# Mutations in a minibinder against a TonB C-terminal domain-containing protein

The target was a TonB C-terminal domain-containing protein from Hyphomicrobiales.

Target sequence: MKRFALFGAAALFFCASSHPGFAQEKSCRQNNPVNTLEAMWDALGRCWQAPVGSKGMEVTVRFSLKRDGSLYGKPQITWLKKDGSERERKDFVASVFGALETVLPIPFTESMGKAVAGRPLTIRFSSRDPNEKTL

Starting binder sequence: DEFDAEEYGYSIESEYYAYADARRRRAVFRGRRRNGDYLELRIDASNGYLVFEDNRLYLYPED

This is the structural model for those sequences.
Amino acid sequence: MKRFALFGAAALFFCASSHPGFAQEKSCRQNNPVNTLEAMWDALGRCWQAPVGSKGMEVTVRFSLKRDGSLYGKPQITWLKKDGSERERKDFVASVFGALETVLPIPFTESMGKAVAGRPLTIRFSSRDPNEKTL
Amino acid sequence: DEFDAEEYGYSIESEYYAYADARRRRAVFRGRRRNGDYLELRIDASNGYLVFEDNRLYLYPED
Repeated sequence: MKRFALFGAAALFFCASSHPGFAQEKSCRQNNPVNTLEAMWDALGRCWQAPVGSKGMEVTVRFSLKRDGSLYGKPQITWLKKDGSERERKDFVASVFGALETVLPIPFTESMGKAVAGRPLTIRFSSRDPNEKTL
Repeated sequence: DEFDAEEYGYSIESEYYAYADARRRRAVFRGRRRNGDYLELRIDASNGYLVFEDNRLYLYPED
């Protein structure tokens, strides 16, 4: 008989849509449908916290998303700034991949998911001073 | 070079730019996130429509 109540199904708590692949499902995930590139930019970075002491480090990752906002294939590092020790760089990269794992899938609107699906994305994650003079 | 949103209605919470030229079929959005760290997103917009409206950038699928 039933199938998956694939939708709204995960109405556990707020997020609903994810069963906690990562149990610390945090409020940082985007719950409302994403329909703009600004909202996607914000959502993709929301769970990332640069490691303590990583100021100045950067990594660029390339990947694509499926229509449902989940990962299509495996993210690839396309550039890693040579800063810090090798161990610190590995920890930095791990923080980025962990954050991506936590925020995906992005809950796209139907139109946005159709538009984004399969398109190459690159994202540069930079650890910077959180000072208000940001620019 | 890239267009910086600062020149066209800067918000201290976001920066972005869009290609108005069809030949440049790409969108870049960059700036500080709410938690203070910096993120730059680039997406290939080939075979799609970028629409800038009300200070927001939309991507639609090609018909």

Every structure and binding outcome described here was computed rather than measured.

## Tyr10Trp and Asp37Thr

The mutant bearing Tyr10Trp and Asp37Thr was predicted to bind about as well as its parent, the best design so far, which here was the starting binder. Trp10 reached target Glu38, whereas the tyrosine had made no steady contact. Thr37 lay against target Trp48 as the aspartate had, suggesting that this contact did not require a charge. Neither mutation was kept.

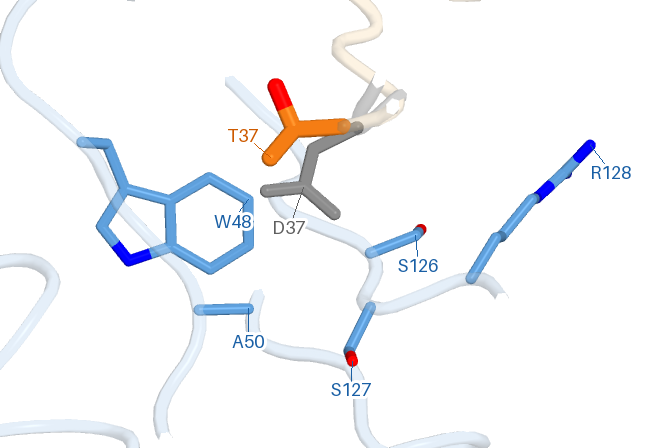
Asp37Thr near target Trp48 and Arg128, with the old side chain gray, the new one orange and target residues blue. The close-ups each come from a single predicted structure, whose polar contacts are dashed; a bond that most other predictions lack is treated as absent in the text.

## Phe29Leu, Ile43Leu and Leu59Ala

With Phe29Leu, Ile43Leu and Leu59Ala, predicted binding went down. Leu29 added target Leu37 to its neighbors Glu38 and Trp41, and Leu43 preserved the isoleucine's contacts. Ala59, however, lost the packing against target Leu37 and Arg119 and only grazed Ala115. Shortening this hydrophobic side chain was a plausible cause, although it was not tested alone.

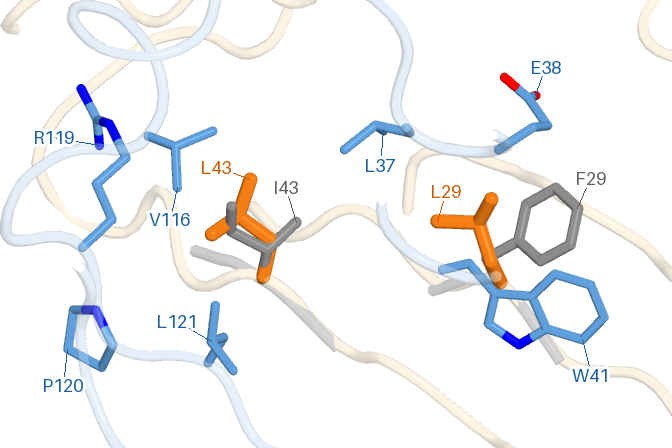
Ile43Leu and Phe29Leu with target Leu37, Trp41, Val116 and Leu121.

## Tyr10Phe, Phe29Ile and Pro61Ala

The computed effect of Tyr10Phe, Phe29Ile and Pro61Ala was strongly favorable for binding. Ile29, on the binder's third strand, met target Leu37 as well as Glu38 and Trp41. Ala61 stayed against target Lys114 and Ala115, and position 10 still had no steady partner. Elsewhere, binder Asp44 gained a salt bridge to target Arg119.

The branched isoleucine may have suited both its strand and the hydrophobic helix face opposite, but the credit could not be divided among the mutations. This mutant became the parent.

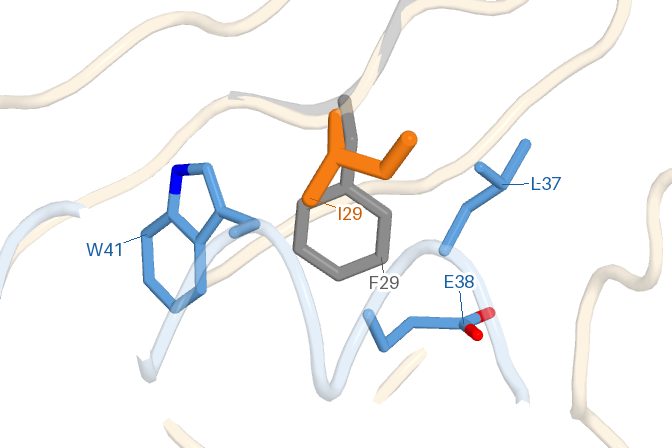
Phe29Ile beside target Leu37, Glu38 and Trp41.

## Arg33Tyr, Asp37Glu and Ile43Phe

The Arg33Tyr, Asp37Glu, Ile43Phe mutant was a much weaker predicted binder than the parent. Tyr33 spread over target Trp41, Gly45 and Arg46, while Glu37 moved its hydrogen bond from the backbone of target Arg128 to that of Ala50. Phe43 kept the isoleucine's neighbors, including target Arg119, but binder Asp44 lost its hydrogen bond and salt bridge to that arginine. The bulkier ring may have disturbed this end of the fourth strand.

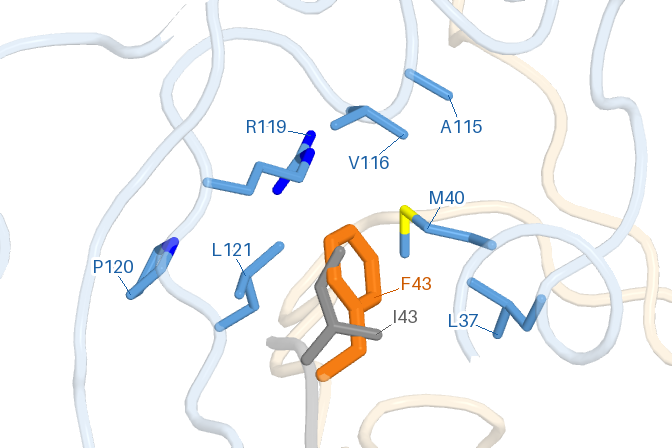
Ile43Phe among target Leu37, Val116, Arg119 and Leu121.

## Arg33Gln, Tyr38Asn and Asn47Pro

Evaluated next were Arg33Gln, Tyr38Asn and Asn47Pro, which gave about the same modelled affinity as the parent. Gln33 hydrogen-bonded to the backbone of target Trp41 in place of Gly45. Asn38 lost some packing but retained the backbone pairing with target Ser126, and Pro47 preserved the backbone hydrogen bond to target Arg119. Such main-chain bonds can survive a change of side chain, which may explain the tolerance. The parent was retained.

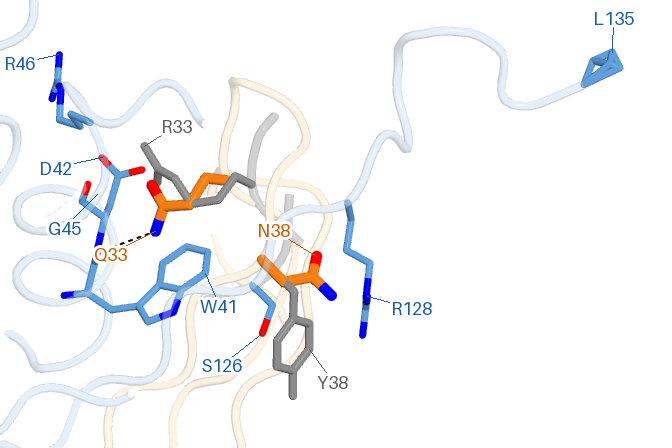
Tyr38Asn and Arg33Gln with target Trp41, Gly45, Ser126 and Arg128.

## Arg42Thr and Gly48Ala

After Arg42Thr and Gly48Ala, predicted binding remained comparable, and the parent stood. Binder residue 42 paired with target Thr122 through its backbone, which threonine did as readily as arginine. Binder residue 48 only brushed target Arg119, whether as glycine or alanine.

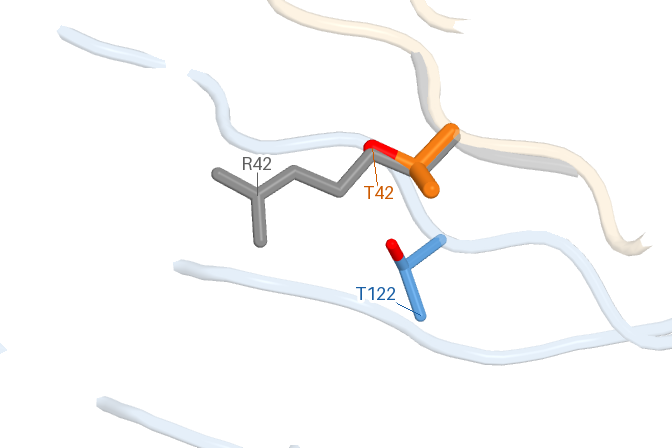
Arg42Thr opposite target Thr122.

## Ala18Gly and Arg33Val

The binder bearing Ala18Gly and Arg33Val was expected to hold the target about as well as the parent. Gly18 gave up the alanine's contact with target Glu38. Val33 rested on target Trp41 instead of hydrogen-bonding to Gly45. Binder Asp44 lost its salt bridge to target Arg119, while binder Glu40 gained one to target Arg124, so the changes may have offset each other. Neither mutation was adopted.

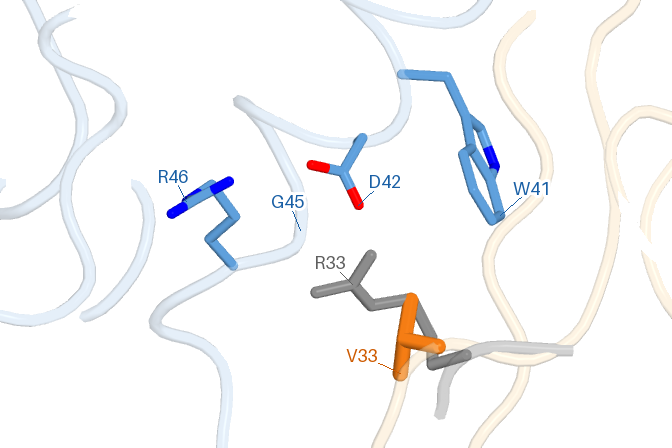
Arg33Val near target Trp41 and Gly45.

## Ile12Glu and Leu57Phe

With Ile12Glu and Leu57Phe, predicted binding went up. Ile12, in a binder loop, had scarcely reached target Glu38, and the glutamate made no steady contact. Phe57 reproduced the leucine's packing on target Leu37 and its backbone hydrogen bonds to Leu37 and Glu38. Binder Ser14 and Leu41 gained contacts with target Trp41 and Leu44, respectively.

The ring may have covered Leu37 more fully, or a polar residue may have suited the loop; the contacts did not settle this. Both mutations were carried into the new parent.

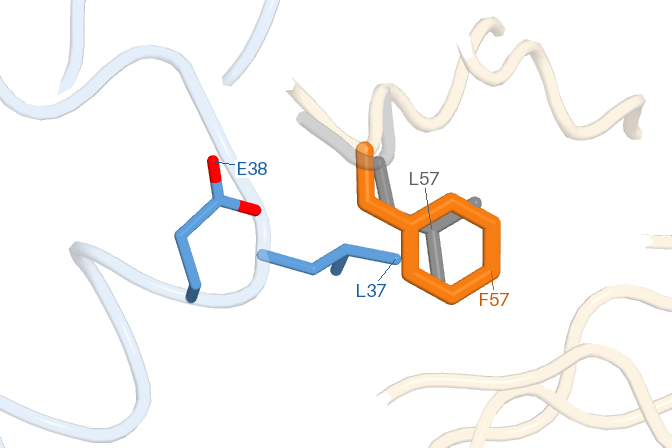
Leu57Phe against target Leu37 and Glu38.

## Asp4His and Ile29Phe

The computed effect of Asp4His and Ile29Phe was unfavorable for binding. Binder position 4 had no steady target contact with either side chain. The restored Phe29 touched target Glu38 in addition to Leu37 and Trp41, but binder Leu41 and Ile43 lost their packing on target Met40 and Val116, respectively. The larger ring may have shifted how neighboring hydrophobic residues were seated.

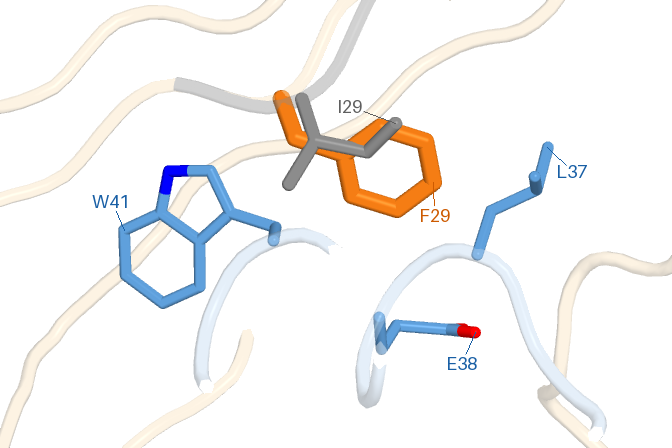
Ile29Phe with target Leu37, Glu38 and Trp41.

## Arg33Leu, Ser46Thr and Asn47Gly

The Arg33Leu, Ser46Thr, Asn47Gly mutant differed little from the parent in predicted binding and did not replace it. Leu33 exchanged hydrogen bonds to the backbone of target Gly45 and Trp48 for wider packing over Trp41, Gly45 and Trp48. Thr46 kept its backbone bond to target Arg119, whereas Gly47 lost it and binder Asp44 lost its salt bridge. A new salt bridge between binder Arg34 and target Asp42 may have compensated.

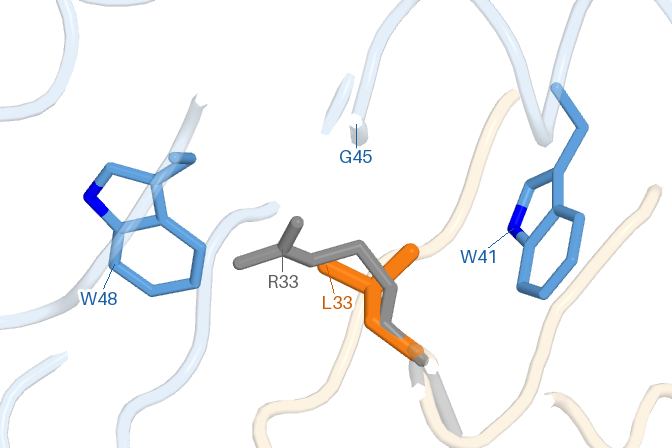
Arg33Leu with target Trp41, Gly45 and Trp48, the old binder superimposed on the new pose.

## Ile29Phe, Arg42Thr and Ala45Val

When Ile29Phe, Arg42Thr and Ala45Val were evaluated together, the result was a looser predicted binder than the parent. Phe29 again added target Glu38 and also formed a backbone hydrogen bond to target Trp41. Thr42 stayed paired with target Thr122, and Val45, like the alanine, only skimmed target Arg119. Binder Asp44 and Asn47 each lost a polar link to that arginine. Since Arg42Thr had been tolerated earlier, Phe29 or Val45 was the likelier cause.

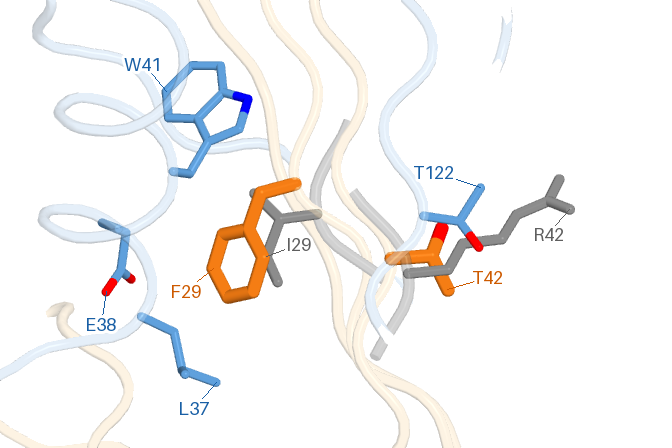
Ile29Phe and Arg42Thr with target Leu37, Glu38, Trp41 and Thr122.

## Phe10Tyr, Ile29Phe and Ser46Thr

After Phe10Tyr, Ile29Phe and Ser46Thr, modelled binding deteriorated sharply. Tyr10 had no steady target contact, Phe29 added target Glu38, and Thr46 maintained the backbone bond to target Arg119. Binder Leu41 parted from target Met40, binder Asp44 lost its salt bridge, and binder Phe57 lost its hydrogen bond to target Glu38. The drop exceeded that of the previous Phe29 mutants, hinting at an indirect role for position 10.

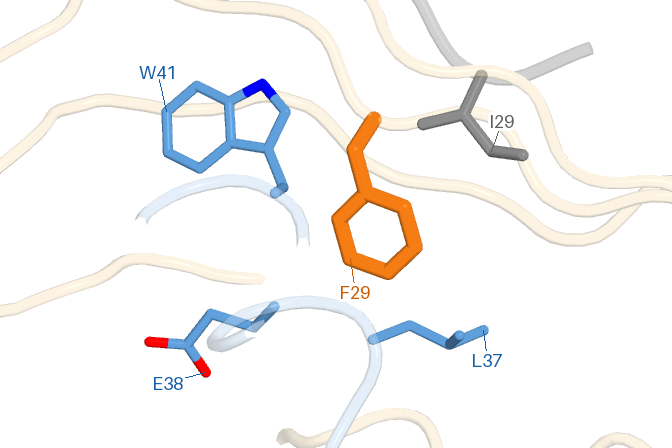
Ile29Phe next to target Leu37, Glu38 and Trp41.

## Ile43Tyr, Asp44Met and Phe57Trp

The binder bearing Ile43Tyr, Asp44Met and Phe57Trp was predicted to bind far more weakly than the parent. Tyr43 retained target Leu121 but left Val116 and Arg119. Met44 lost all the aspartate's steady contacts, including the salt bridge to target Arg119 and the backbone pairing with Pro120. Trp57 kept the phenylalanine's contacts and added packing on target Glu38. The damage therefore probably arose at positions 43 and 44, where the fourth strand came away from the target.

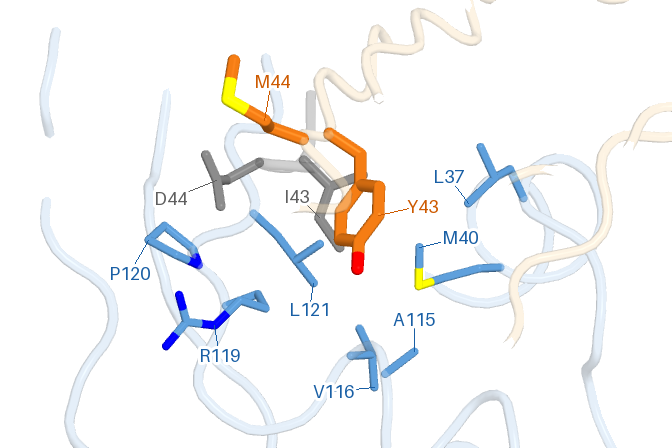
Ile43Tyr and Asp44Met near target Val116, Arg119, Pro120 and Leu121.

## Leu41Arg, Asn47Gln and Tyr60Arg

With Leu41Arg, Asn47Gln and Tyr60Arg, predicted binding fell steeply, and the mutant could not be reliably placed on the target. In the parent, binder Leu41 had sat among target Met40, Trp41, Leu44 and Leu121, whereas Asn47 contributed a backbone bond to target Arg119 and Tyr60 made only glancing contact. Forcing a charged arginine into that hydrophobic cluster was the most plausible explanation, though it was not isolated.

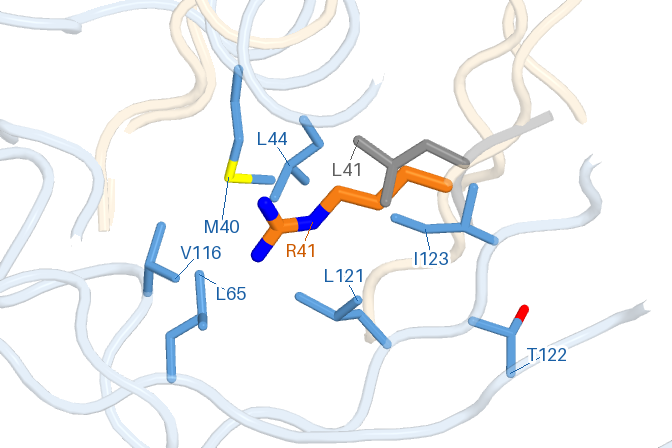
Leu41Arg among target Met40, Leu44 and Leu121, the mutant superimposed on the parent's pose.

## Glu40Lys, Arg42Glu and Tyr58Phe

The computed effect of Glu40Lys, Arg42Glu and Tyr58Phe on binding was unfavorable. Lys40 and Glu42 kept their backbone pairing with target Arg124 and Thr122, and Phe58 added target Asn35 to its contact with Thr36. Binder Leu39 lost its packing on target Ile123. A positive lysine opposite Arg124 may have been repelled, but the contacts offered no firm explanation.

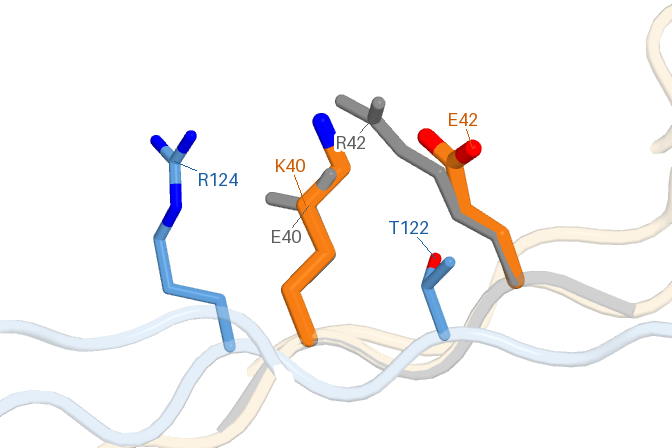
Glu40Lys and Arg42Glu opposite target Arg124 and Thr122.

## Ile29Phe and Arg33Leu

The Ile29Phe, Arg33Leu mutant was a weaker predicted binder than the parent. Phe29 again extended to target Glu38, and Leu33 lay on target Trp41 and Gly45 without the arginine's hydrogen bonds. Binder Leu41 lost target Met40, and binder Asp44 its salt bridge. Because Leu33 had already appeared in a neutral mutant, Phe29 was the more probable cause.

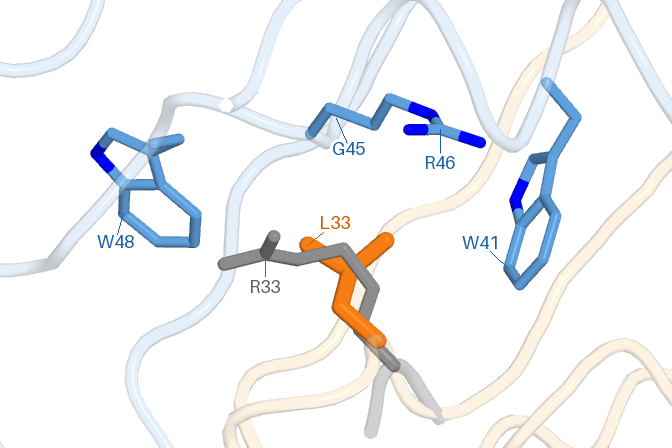
Arg33Leu near target Trp41, Gly45 and Trp48.

## Phe10Tyr and Ile29Phe

Evaluated as a pair, Phe10Tyr and Ile29Phe gave a far looser modelled binder than the parent, so Ser46Thr had not been needed for the earlier large drop. Phe29 touched target Leu37, Glu38 and Trp41, while binder Leu41 and Asp44 suffered the same losses as before. Tyr10 still had no steady target contact. Its hydroxyl may have affected the binder's own packing, since both Phe29 mutants carrying it fared worse than those retaining Phe10.

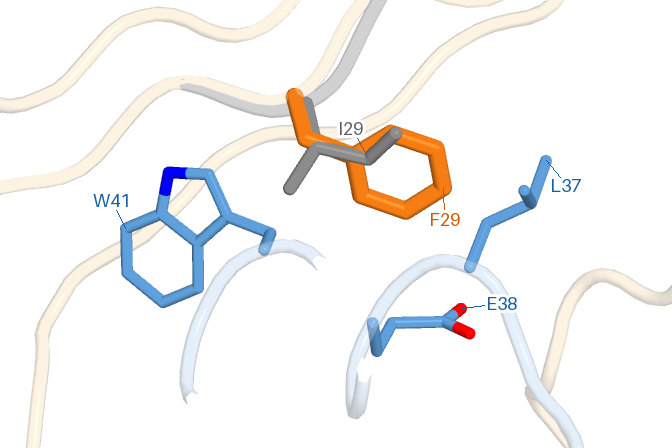
Ile29Phe facing target Leu37, Glu38 and Trp41.

## Asp4His and Arg42Thr

After Asp4His and Arg42Thr, predicted binding remained comparable to the parent's, and neither was kept. His4 made no steady target contact, and Thr42 preserved the backbone pairing with target Thr122. This tolerance further implicated Ile29Phe in the losses seen when it accompanied either mutation.

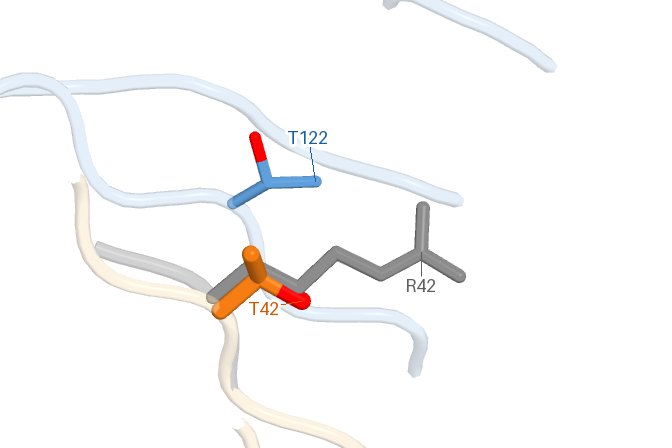
Arg42Thr across from target Thr122.

## The final design

The best design carried Tyr10Phe, Ile12Glu, Phe29Ile, Leu57Phe and Pro61Ala. It was predicted to bind far better than the starting binder, with a confidently modelled interface.

Final sequence: DEFDAEEYGFSEESEYYAYADARRRRAVIRGRRRNGDYLELRIDASNGYLVFEDNRFYLYAED

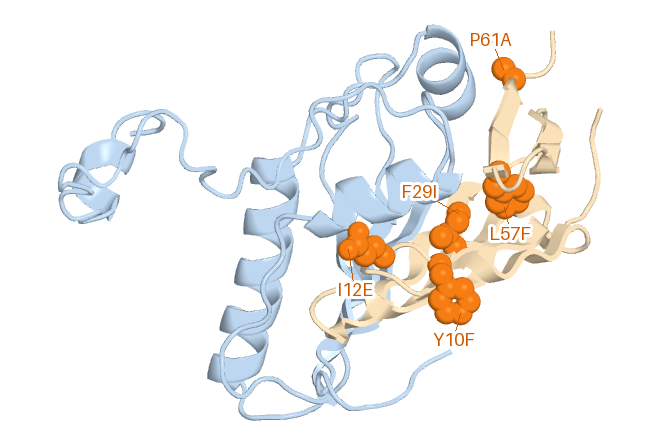
The final complex, with the target pale blue, the binder pale orange and side chains that differ from the start as orange spheres.

## What the predictions favored

The predictions favored a binder strand, residues 38 to 44, paired through its backbone with target Ser126, Arg124, Thr122 and Pro120. Along it, aliphatic Leu39, Leu41 and Ile43 covered the hydrophobic surface around target Trp41, Leu44, Val116 and Leu121. Binder Asp44 complemented target Arg119, although some neutral mutants lacked that salt bridge. Around target Leu37, the preferred binder residues were Ile29, Phe57 and Leu59. Phe10 appeared to help indirectly, while positions 33 and 42 accepted several smaller side chains.

The clearest substitution to avoid was phenylalanine at binder position 29, especially alongside Tyr10, despite its additional contact. Arginine at 41, aromatic rings at 43, methionine at 44, alanine at 59 and reversed charges at 40 and 42 also accompanied weaker predicted binding, though each was tested only in combination.